User: Which surface of the transcriptional repressor MraZ, from Mycoplasmatota, does this minibinder cover?

Target: MNNIYGQFNRNLDDRNRVILPVKIRDLLGTKFYITIGMNGVIELRSEKEFQKLTESLTYESNFDPLVRKLKRFWLGNSQEIELDSQNRFIIPKTYLDKAAIQKEVLLLGVGDIVEIWNPQVYQQYLDSISEEELLEAANAFASRQNAFK

Starting binder: SEELEKLIREFVELFERMLEKEGKEDEESAKDIKESVEEFLKAEDLKEKRKLFGAVQFMLYFFVTDFDFAREFRRIMRKIEREFEELLQ

The two are predicted to dock like this:
């Protein structure tokens, strides 16, 4: 069972550590991978999920220059993290800076990954989703369901 | 497709604005992404073009950190991917 759900509010301590909620630890494990992506969203993946994405990149030919570029971006933006005995992990300073995180963090389980956000940035993201984008997504979903009429 | 071409033009304009503002922070990655965008634009086969766009999206996901650019990119990339889905069904 690798589905992770829920919202968890945490604070960084003075060493930039976050306590991982037990529910998330039970699904991620004590060693996992951290990446940072678009909008400064930090992502946590179990070793299994990280290897799955890494392997999907390596199934393409290694002689393909595009495959080598994708691997460089993926591996170059990923780090292994290990929890301490109190279920805490350090978020790298460069990731905190890109995510605009100073103290408050929001952890979101979104299935196979955990997202870490500045809570105010997350609210801005939610507020920026246009009604048109939401309606378009809903119409696409409805169209797929009607395909079996 | 006229809609796909319109969306691609909007994407390229956004990409050029982003490179002007952020491209100097990591010039090697900016060069790699720029080359991949050029390959995407030149591709004529829709399946190959969509594959190349997927690679561009993946690289931009790690490259773009500015909040406003990230929001604009997510919006336009989603619309382009939907057009690929409709054209390739």

Expert: It covers a helical face bearing target Leu66, Lys69, Leu70, Phe73 and Trp74, and the neighbouring strand and loop around Met38 and Asn39. All structures and binding outcomes here are computed, not measured.

User: Binder Thr65 rests on target Lys98, Glu39 has no steady contact, and Arg75 grazes target Glu133. Does Glu39→Gln + Thr65→Tyr + Arg75→Lys sacrifice binding strength?

Expert: No, predicted strength improves, making this the running best. Tyr65 adds packing on target Ile36 and Gly37 and a hydrogen bond to Asn77. The larger ring probably helps, since neither other replacement makes steady contact.

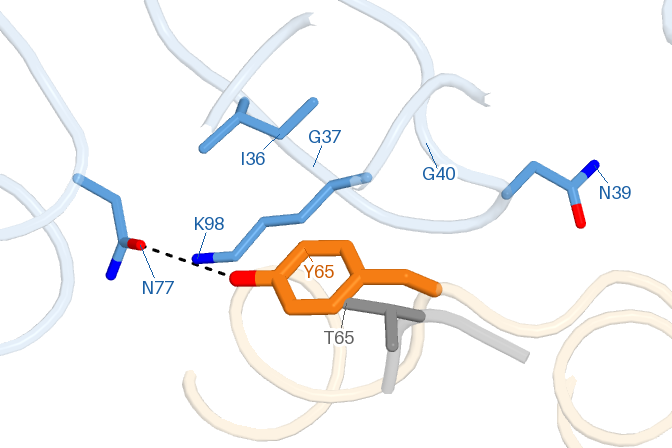
Thr65→Tyr near target Ile36, Asn77 and Lys98, with the old side chain gray, the new orange and target residues blue. Dashes in these pictures mark polar contacts in a single prediction; some don't hold up in repeat predictions, and the text doesn't count them.

User: Binder Asp32 forms a salt bridge with target Arg72, Ala70 touches target Met38 and Asn39, and Asp68 lacks a partner. Should Asp32→Met + Asp68→Glu + Ala70→Ser bind worse than the running best?

Expert: No, it is predicted to bind better, and carries forward. Met32 trades the bridge for packing on Arg72, also touching target Lys69 and Phe73, while Ser70 hydrogen-bonds to Asn39's backbone. Either could contribute.

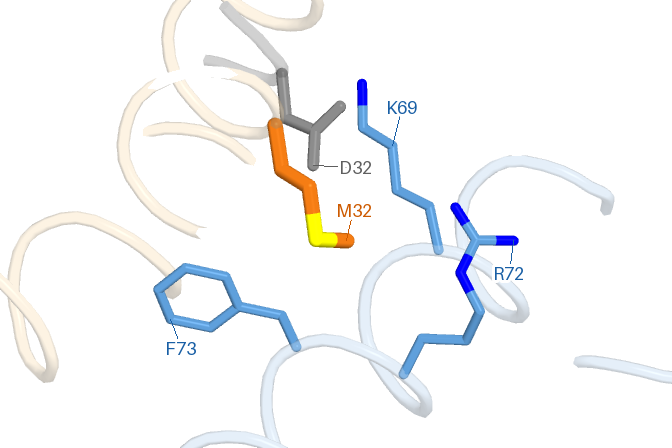
Asp32→Met beside target Lys69, Arg72 and Phe73.

User: Binder Ser36 hydrogen-bonds to target Lys69, and Phe67 lies against target Gln124 and Tyr125. Would Ser36→Thr + Phe67→Gln strengthen the grip?

Expert: Yes, modelled binding strengthens, and both are kept. Thr36 retains the bond, binder Gln39 now also bonds to Lys69, and Gln67 touches target Val121. Extra polar pairing around the lysine may help.

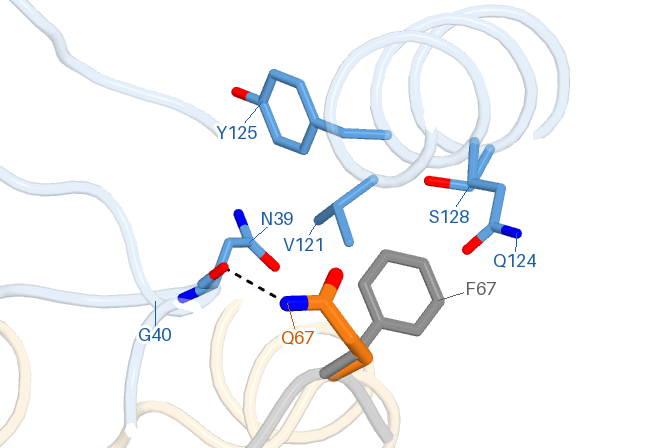
Phe67→Gln near target Val121, Gln124 and Tyr125.

User: Binder Glu35 and Gln39 both engage target Lys69. Tyr65 now rests on target Lys98 and bonds backbone to backbone with Gly40. Is Glu35→Asp + Gln39→Leu + Tyr65→Gly at least as good as the running best?

Expert: No, the prediction falls far short, with no reliable pose. Leucine's side chain cannot hydrogen-bond, aspartate has less reach, and glycine may loosen the loop.

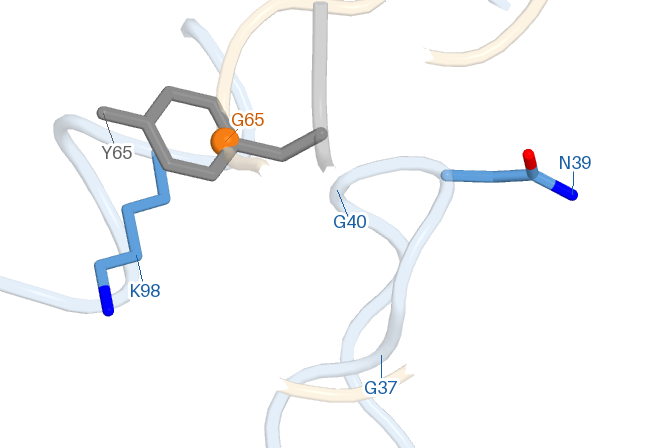
Tyr65→Gly near target Gly40 and Lys98.

User: Binder Lys51 bridges to target Asp64 and touches Leu66. Does Lys51→His + Tyr65→Leu, which also takes the ring off target Lys98, cost strength?

Expert: Yes, a great deal of predicted strength. Leu65 keeps tyrosine's contacts, but His51 offers Asp64 only a hydrogen bond. Losing the charge or the ring could be responsible.

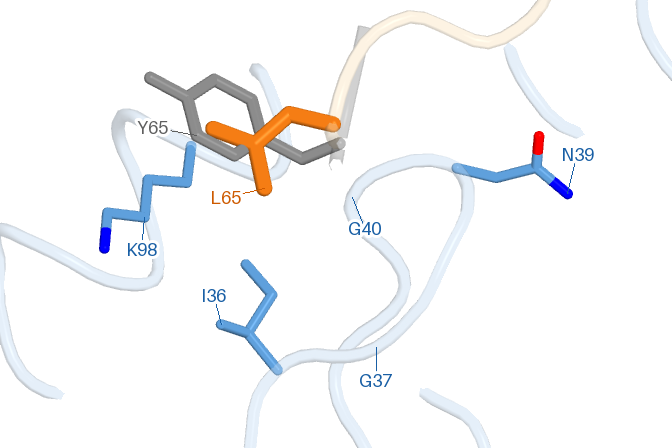
Tyr65→Leu near target Ile36, Gly40 and Lys98.

User: Binder Gln39 bonds to target Lys69, Phe58 touches target Leu57 and Trp74, and Tyr61 bonds to target Met38 and Glu43. Should Gln39→Glu + Phe58→Tyr + Tyr61→Met bind worse?

Expert: Yes, far worse by prediction, with no trustworthy placement. Methionine lacks the hydroxyl for Glu43, and Tyr58 may push one into nonpolar surroundings.

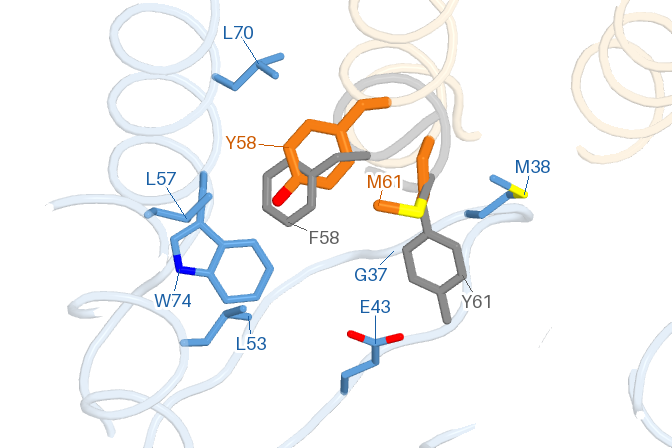
Tyr61→Met + Phe58→Tyr near target Glu43, Leu57 and Trp74.

User: Binder Gln67 touches target Val121, and the binder's own Phe73 brushes target Met38. Would Gln67→Trp + Phe73→Tyr tighten the hold?

Expert: No, the computed hold weakens sharply. Trp67 reaches target Asn39 and Tyr125, Tyr73 has no steady contact, and binder Ser29 and Gln39 lose their hydrogen bonds. The added bulk may shift the binder.

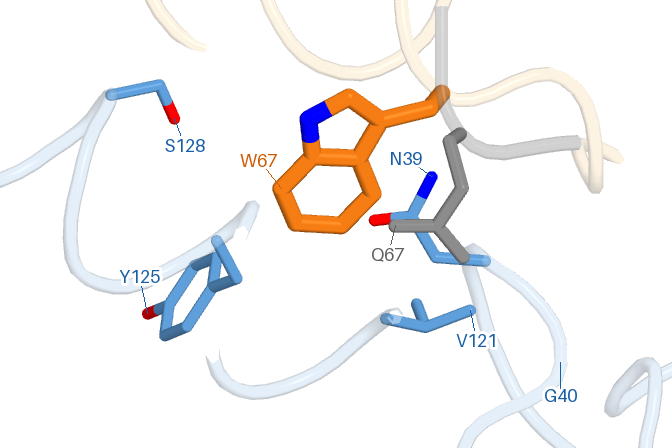
Gln67→Trp near target Asn39, Val121 and Tyr125.

User: Binder Val64 skims the target's Met38 loop, Tyr65 holds target Gly40 and Lys98, and Ser70 bonds to target Asn39. Does Val64→Asn + Tyr65→Val + Ser70→Ala match the running best?

Expert: No, it is predicted to fall well short. Asn64 reaches Lys98, but Val65 only grazes Met38, and the bonds to Gly40 and Asn39 disappear, probably unfastening this edge.

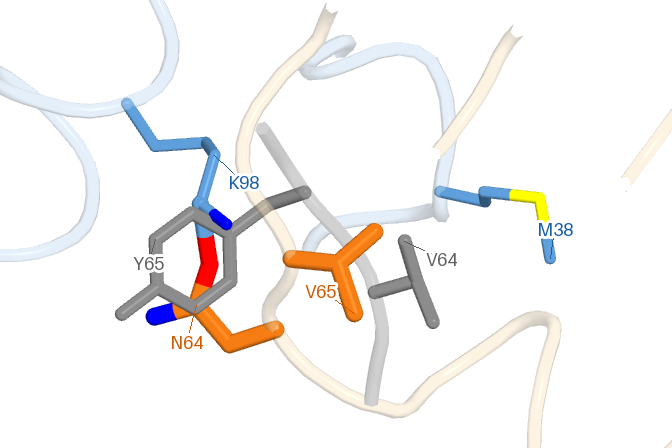
Tyr65→Val + Val64→Asn near target Met38 and Lys98, with the old binder overlaid on the new pose.

User: Binder Leu60 and Arg71 brush target Met38 and Asn39 respectively, and Tyr65 lies on target Lys98. Does Leu60→Phe + Tyr65→Glu + Arg71→Glu give up strength?

Expert: Yes, the predicted loss is large, and the pose becomes uncertain. Glutamate could pair with lysine, but perhaps cannot substitute for the ring's packing; the other replacements may also hurt.

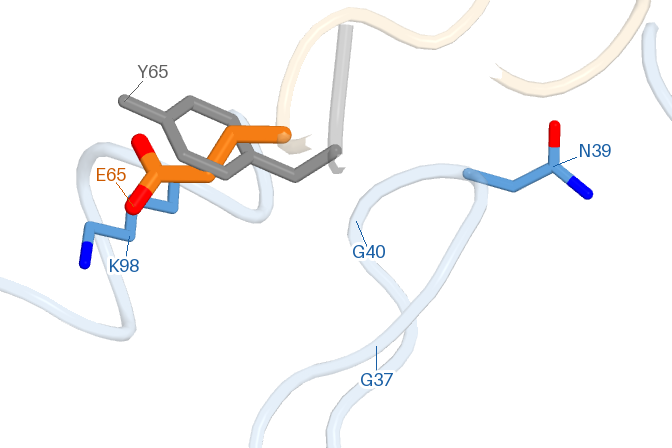
Tyr65→Glu near target Gly40 and Lys98, overlaid on the earlier design's pose.

User: Neither binder Glu25 nor Phe84 steadily touches the target. Should Glu25→Ser + Phe84→Leu bind worse?

Expert: No, it is expected to bind better and becomes the running best. Ser25 just grazes target Lys98, Leu84 stays clear, and salt bridges to target Glu136 vanish. The contacts do not explain the gain.

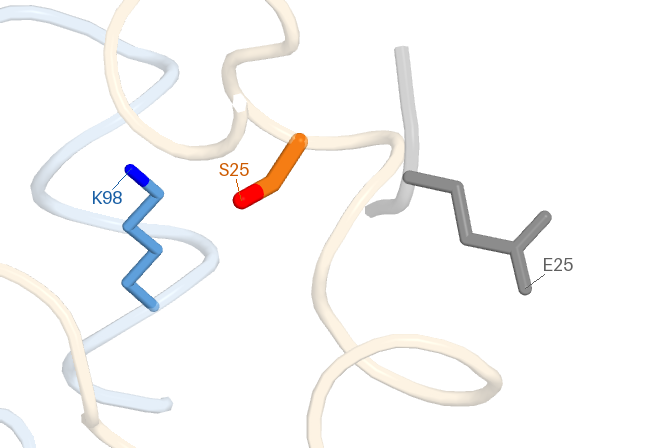
Glu25→Ser near target Lys98, with the old binder overlaid on the new pose.

User: Binder Leu52 touches target Leu66, Met59 covers target Leu70 and Phe73, and Phe62 meets target Thr35 and Trp74. Would Leu52→Val + Met59→Ala + Phe62→Trp strengthen binding?

Expert: No, predicted binding is much weaker, without a dependable pose. The smaller side chains probably leave gaps over the hydrophobic face, while tryptophan may crowd it.

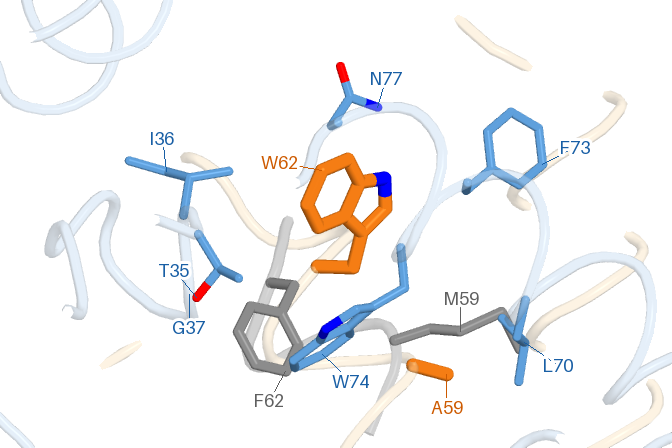
Phe62→Trp + Met59→Ala near target Leu70, Phe73 and Trp74.

User: Binder Ala55 sits against target Leu66 and Leu70. Leu60 brushes target Met38, and Val64 now bonds to its backbone. Does Ala55→Lys + Leu60→Ala + Val64→Leu keep up with the running best?

Expert: No, it falls far behind in the prediction, with no convincing complex. A long, charged lysine likely fits badly against the leucines.

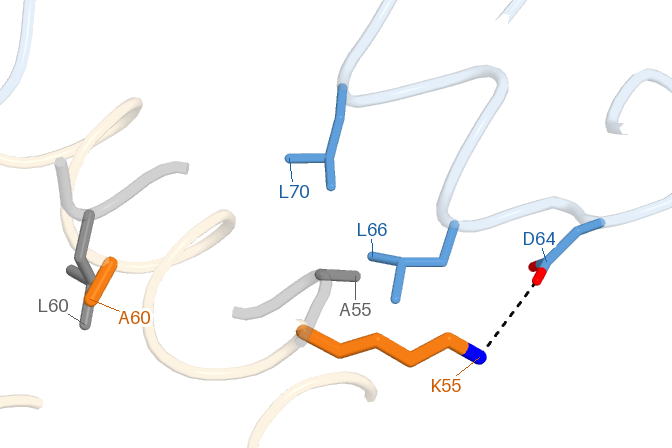
Ala55→Lys + Leu60→Ala near target Leu66 and Leu70.

User: Binder Glu35 bridges to target Lys69, Phe62 rests on target Trp74, and Phe63 grazes target Phe73. Does Glu35→Pro + Phe62→Tyr + Phe63→Tyr sacrifice strength?

Expert: Yes, predicted strength plunges, and no clear pose emerges. Proline removes the charge and may disrupt its helix, while the hydroxyls could be costly to bury.

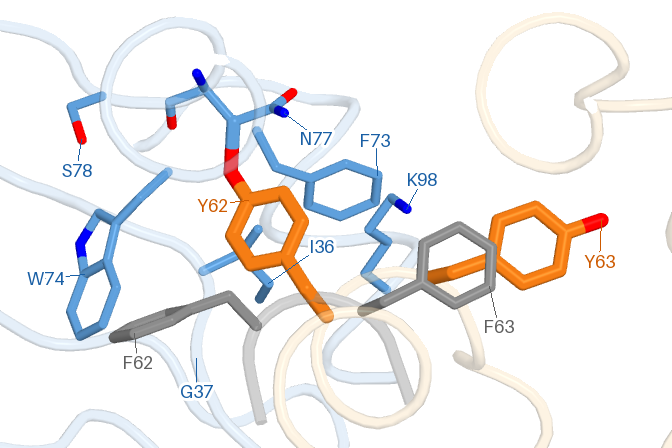
Phe62→Tyr + Phe63→Tyr near target Phe73, Trp74 and Asn77.

User: Binder Asp26 skims target Asn77, Ser29 hydrogen-bonds to it, and binder Phe73 brushes target Met38. Should Asp26→Val + Ser29→Glu + Phe73→Met bind worse?

Expert: Yes, much worse as modelled. Val26 has no steady contact, and Met73 still just brushes Met38. Glu29 touches target Phe73, as serine does, but loses the Asn77 bond, perhaps through being too long.

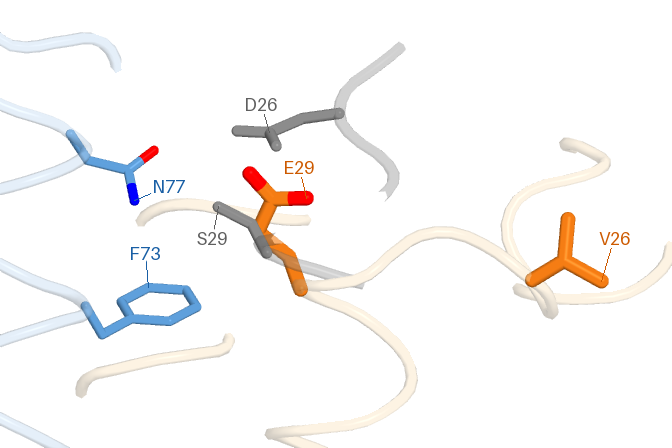
Ser29→Glu + Asp26→Val near target Phe73 and Asn77.

User: Binder Ala55 nestles against target Leu66 and Leu70, and Tyr65 against target Lys98. Would Ala55→Val + Tyr65→Thr improve the grip?

Expert: No, the predicted grip is far weaker and the placement unreliable. Valine may be too bulky here, but restoring the starting threonine also removes the ring.

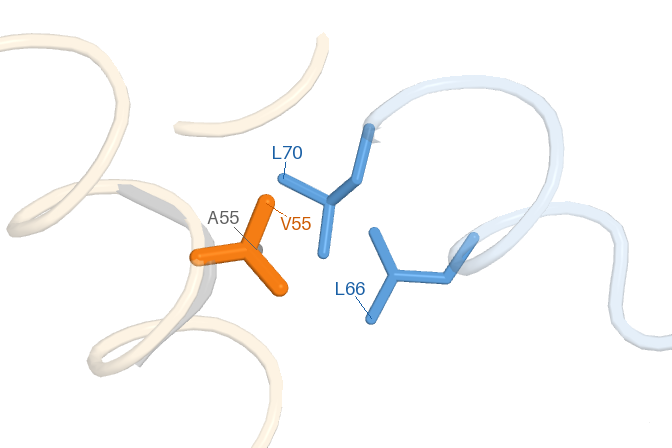
Ala55→Val near target Leu66 and Leu70, overlaid on the earlier design's pose.

User: Binder Leu52 contacts target Leu66, and Met59 spans target Leu70 and Phe73. Does Leu52→Met + Met59→Ile clear the bar set by the running best?

Expert: No, it is predicted to miss widely, with no settled pose. Both stay hydrophobic, so shape probably matters: branched isoleucine may not reach where flexible methionine does.

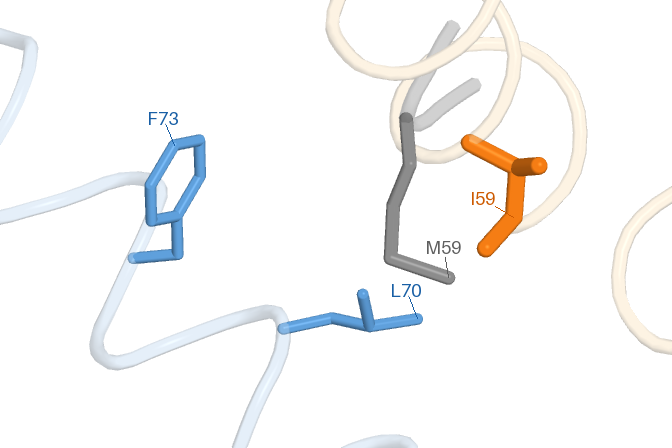
Met59→Ile near target Leu70 and Phe73.

User: Binder Met59, Tyr65 and Gln67 touch target Leu70, Lys98 and Val121 respectively. Does Met59→Val + Tyr65→Asp + Gln67→His cost strength?

Expert: Yes, the computed drop is steep, and the pose is doubtful. Shortening positions 59 and 65 plausibly strips packing from both patches.

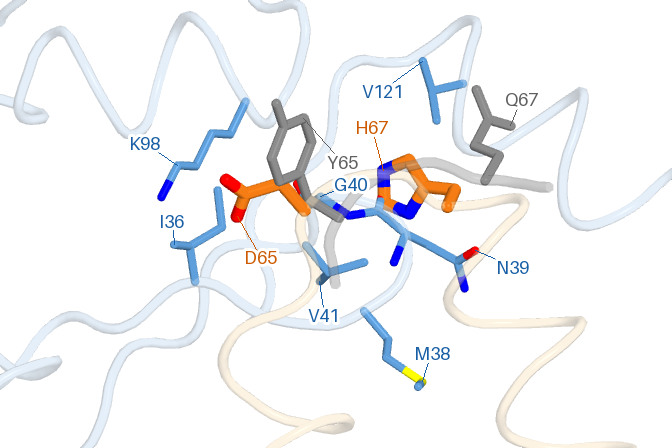
Gln67→His + Tyr65→Asp near target Lys98 and Val121, overlaid on the earlier design's pose.

User: Binder Lys51 pairs with target Asp64, Arg74 touches target Met38, and Phe69 has no steady contact. Should Lys51→Arg + Phe69→Leu + Arg74→Leu bind worse?

Expert: No, it is predicted to bind better, and takes over as the running best. Arg51 keeps the salt bridge, Leu69 stays clear, and both Leu74 and binder Phe73 settle against Met38. More hydrophobic cover for that methionine may help.

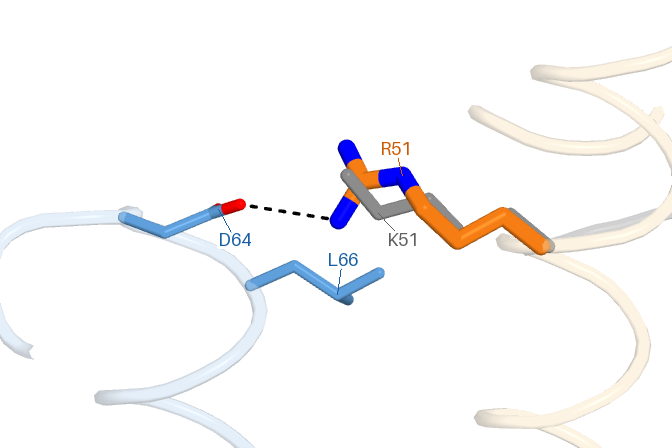
Lys51→Arg beside target Asp64 and Leu66.

User: Binder Arg51 bridges to target Asp64, Phe62 rests on target Trp74, and Ser70 bonds to target Asn39. Would Arg51→His + Phe62→Met + Ser70→Met strengthen binding?

Expert: No, predicted binding weakens greatly, with no credible pose. Giving up a positive charge, an aromatic ring and a small hydrogen-bond donor could each contribute.

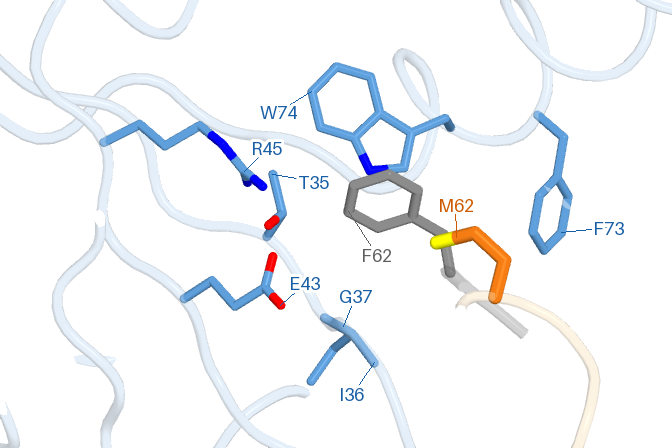
Phe62→Met near target Thr35, Phe73 and Trp74.

User: Which design is best overall, and what does this target want?

Expert: The mutant that adds Lys51→Arg + Phe69→Leu + Arg74→Leu to the replacements already kept. It is predicted to bind far better than the start, with a confidently modelled interface.

Its sequence: SEELEKLIREFVELFERMLEKEGKSDEESAKMIKETVEQFLKAEDLKEKRRLFGAVQFMLYFFVYDQELSREFLKIMRKIERELEELLQ

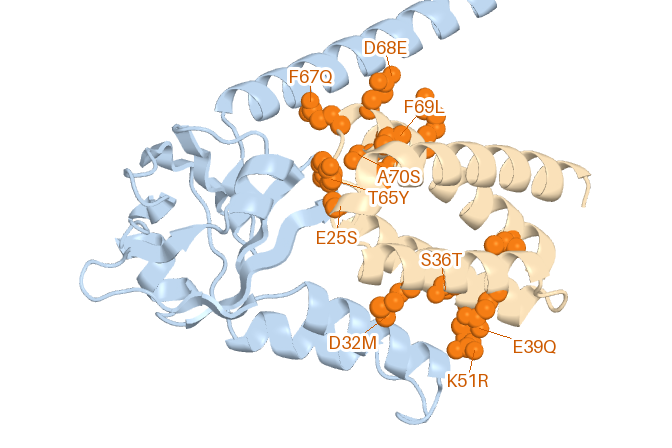
The final complex, with the target pale blue, the binder pale orange and side chains differing from the start as orange spheres.

The predictions favor a closely fitted hydrophobic centre: binder Leu52, small Ala55, Phe58, flexible Met59 and Phe62 over target Leu66, Leu70, Phe73 and Trp74, with Met32 alongside. Around it, they favor arginine or lysine at binder position 51 for target Asp64, hydrogen-bonding Thr36 and Gln39 for target Lys69, and short, polar Ser29 for target Asn77.

Along the target's Met38 loop, they favor backbone bonds from binder Tyr61, Val64 and Tyr65, with the tyrosine side chains meeting target Glu43 and Lys98. Binder Ser70 supplies a hydroxyl for target Asn39, and binder Phe73 and Leu74 cover Met38.

They disfavor enlarging binder Ala55, shortening or branching Met59, replacing Phe62 or Tyr65, and putting histidine at position 51. Every mutant combines replacements, so these preferences for single positions remain inferences.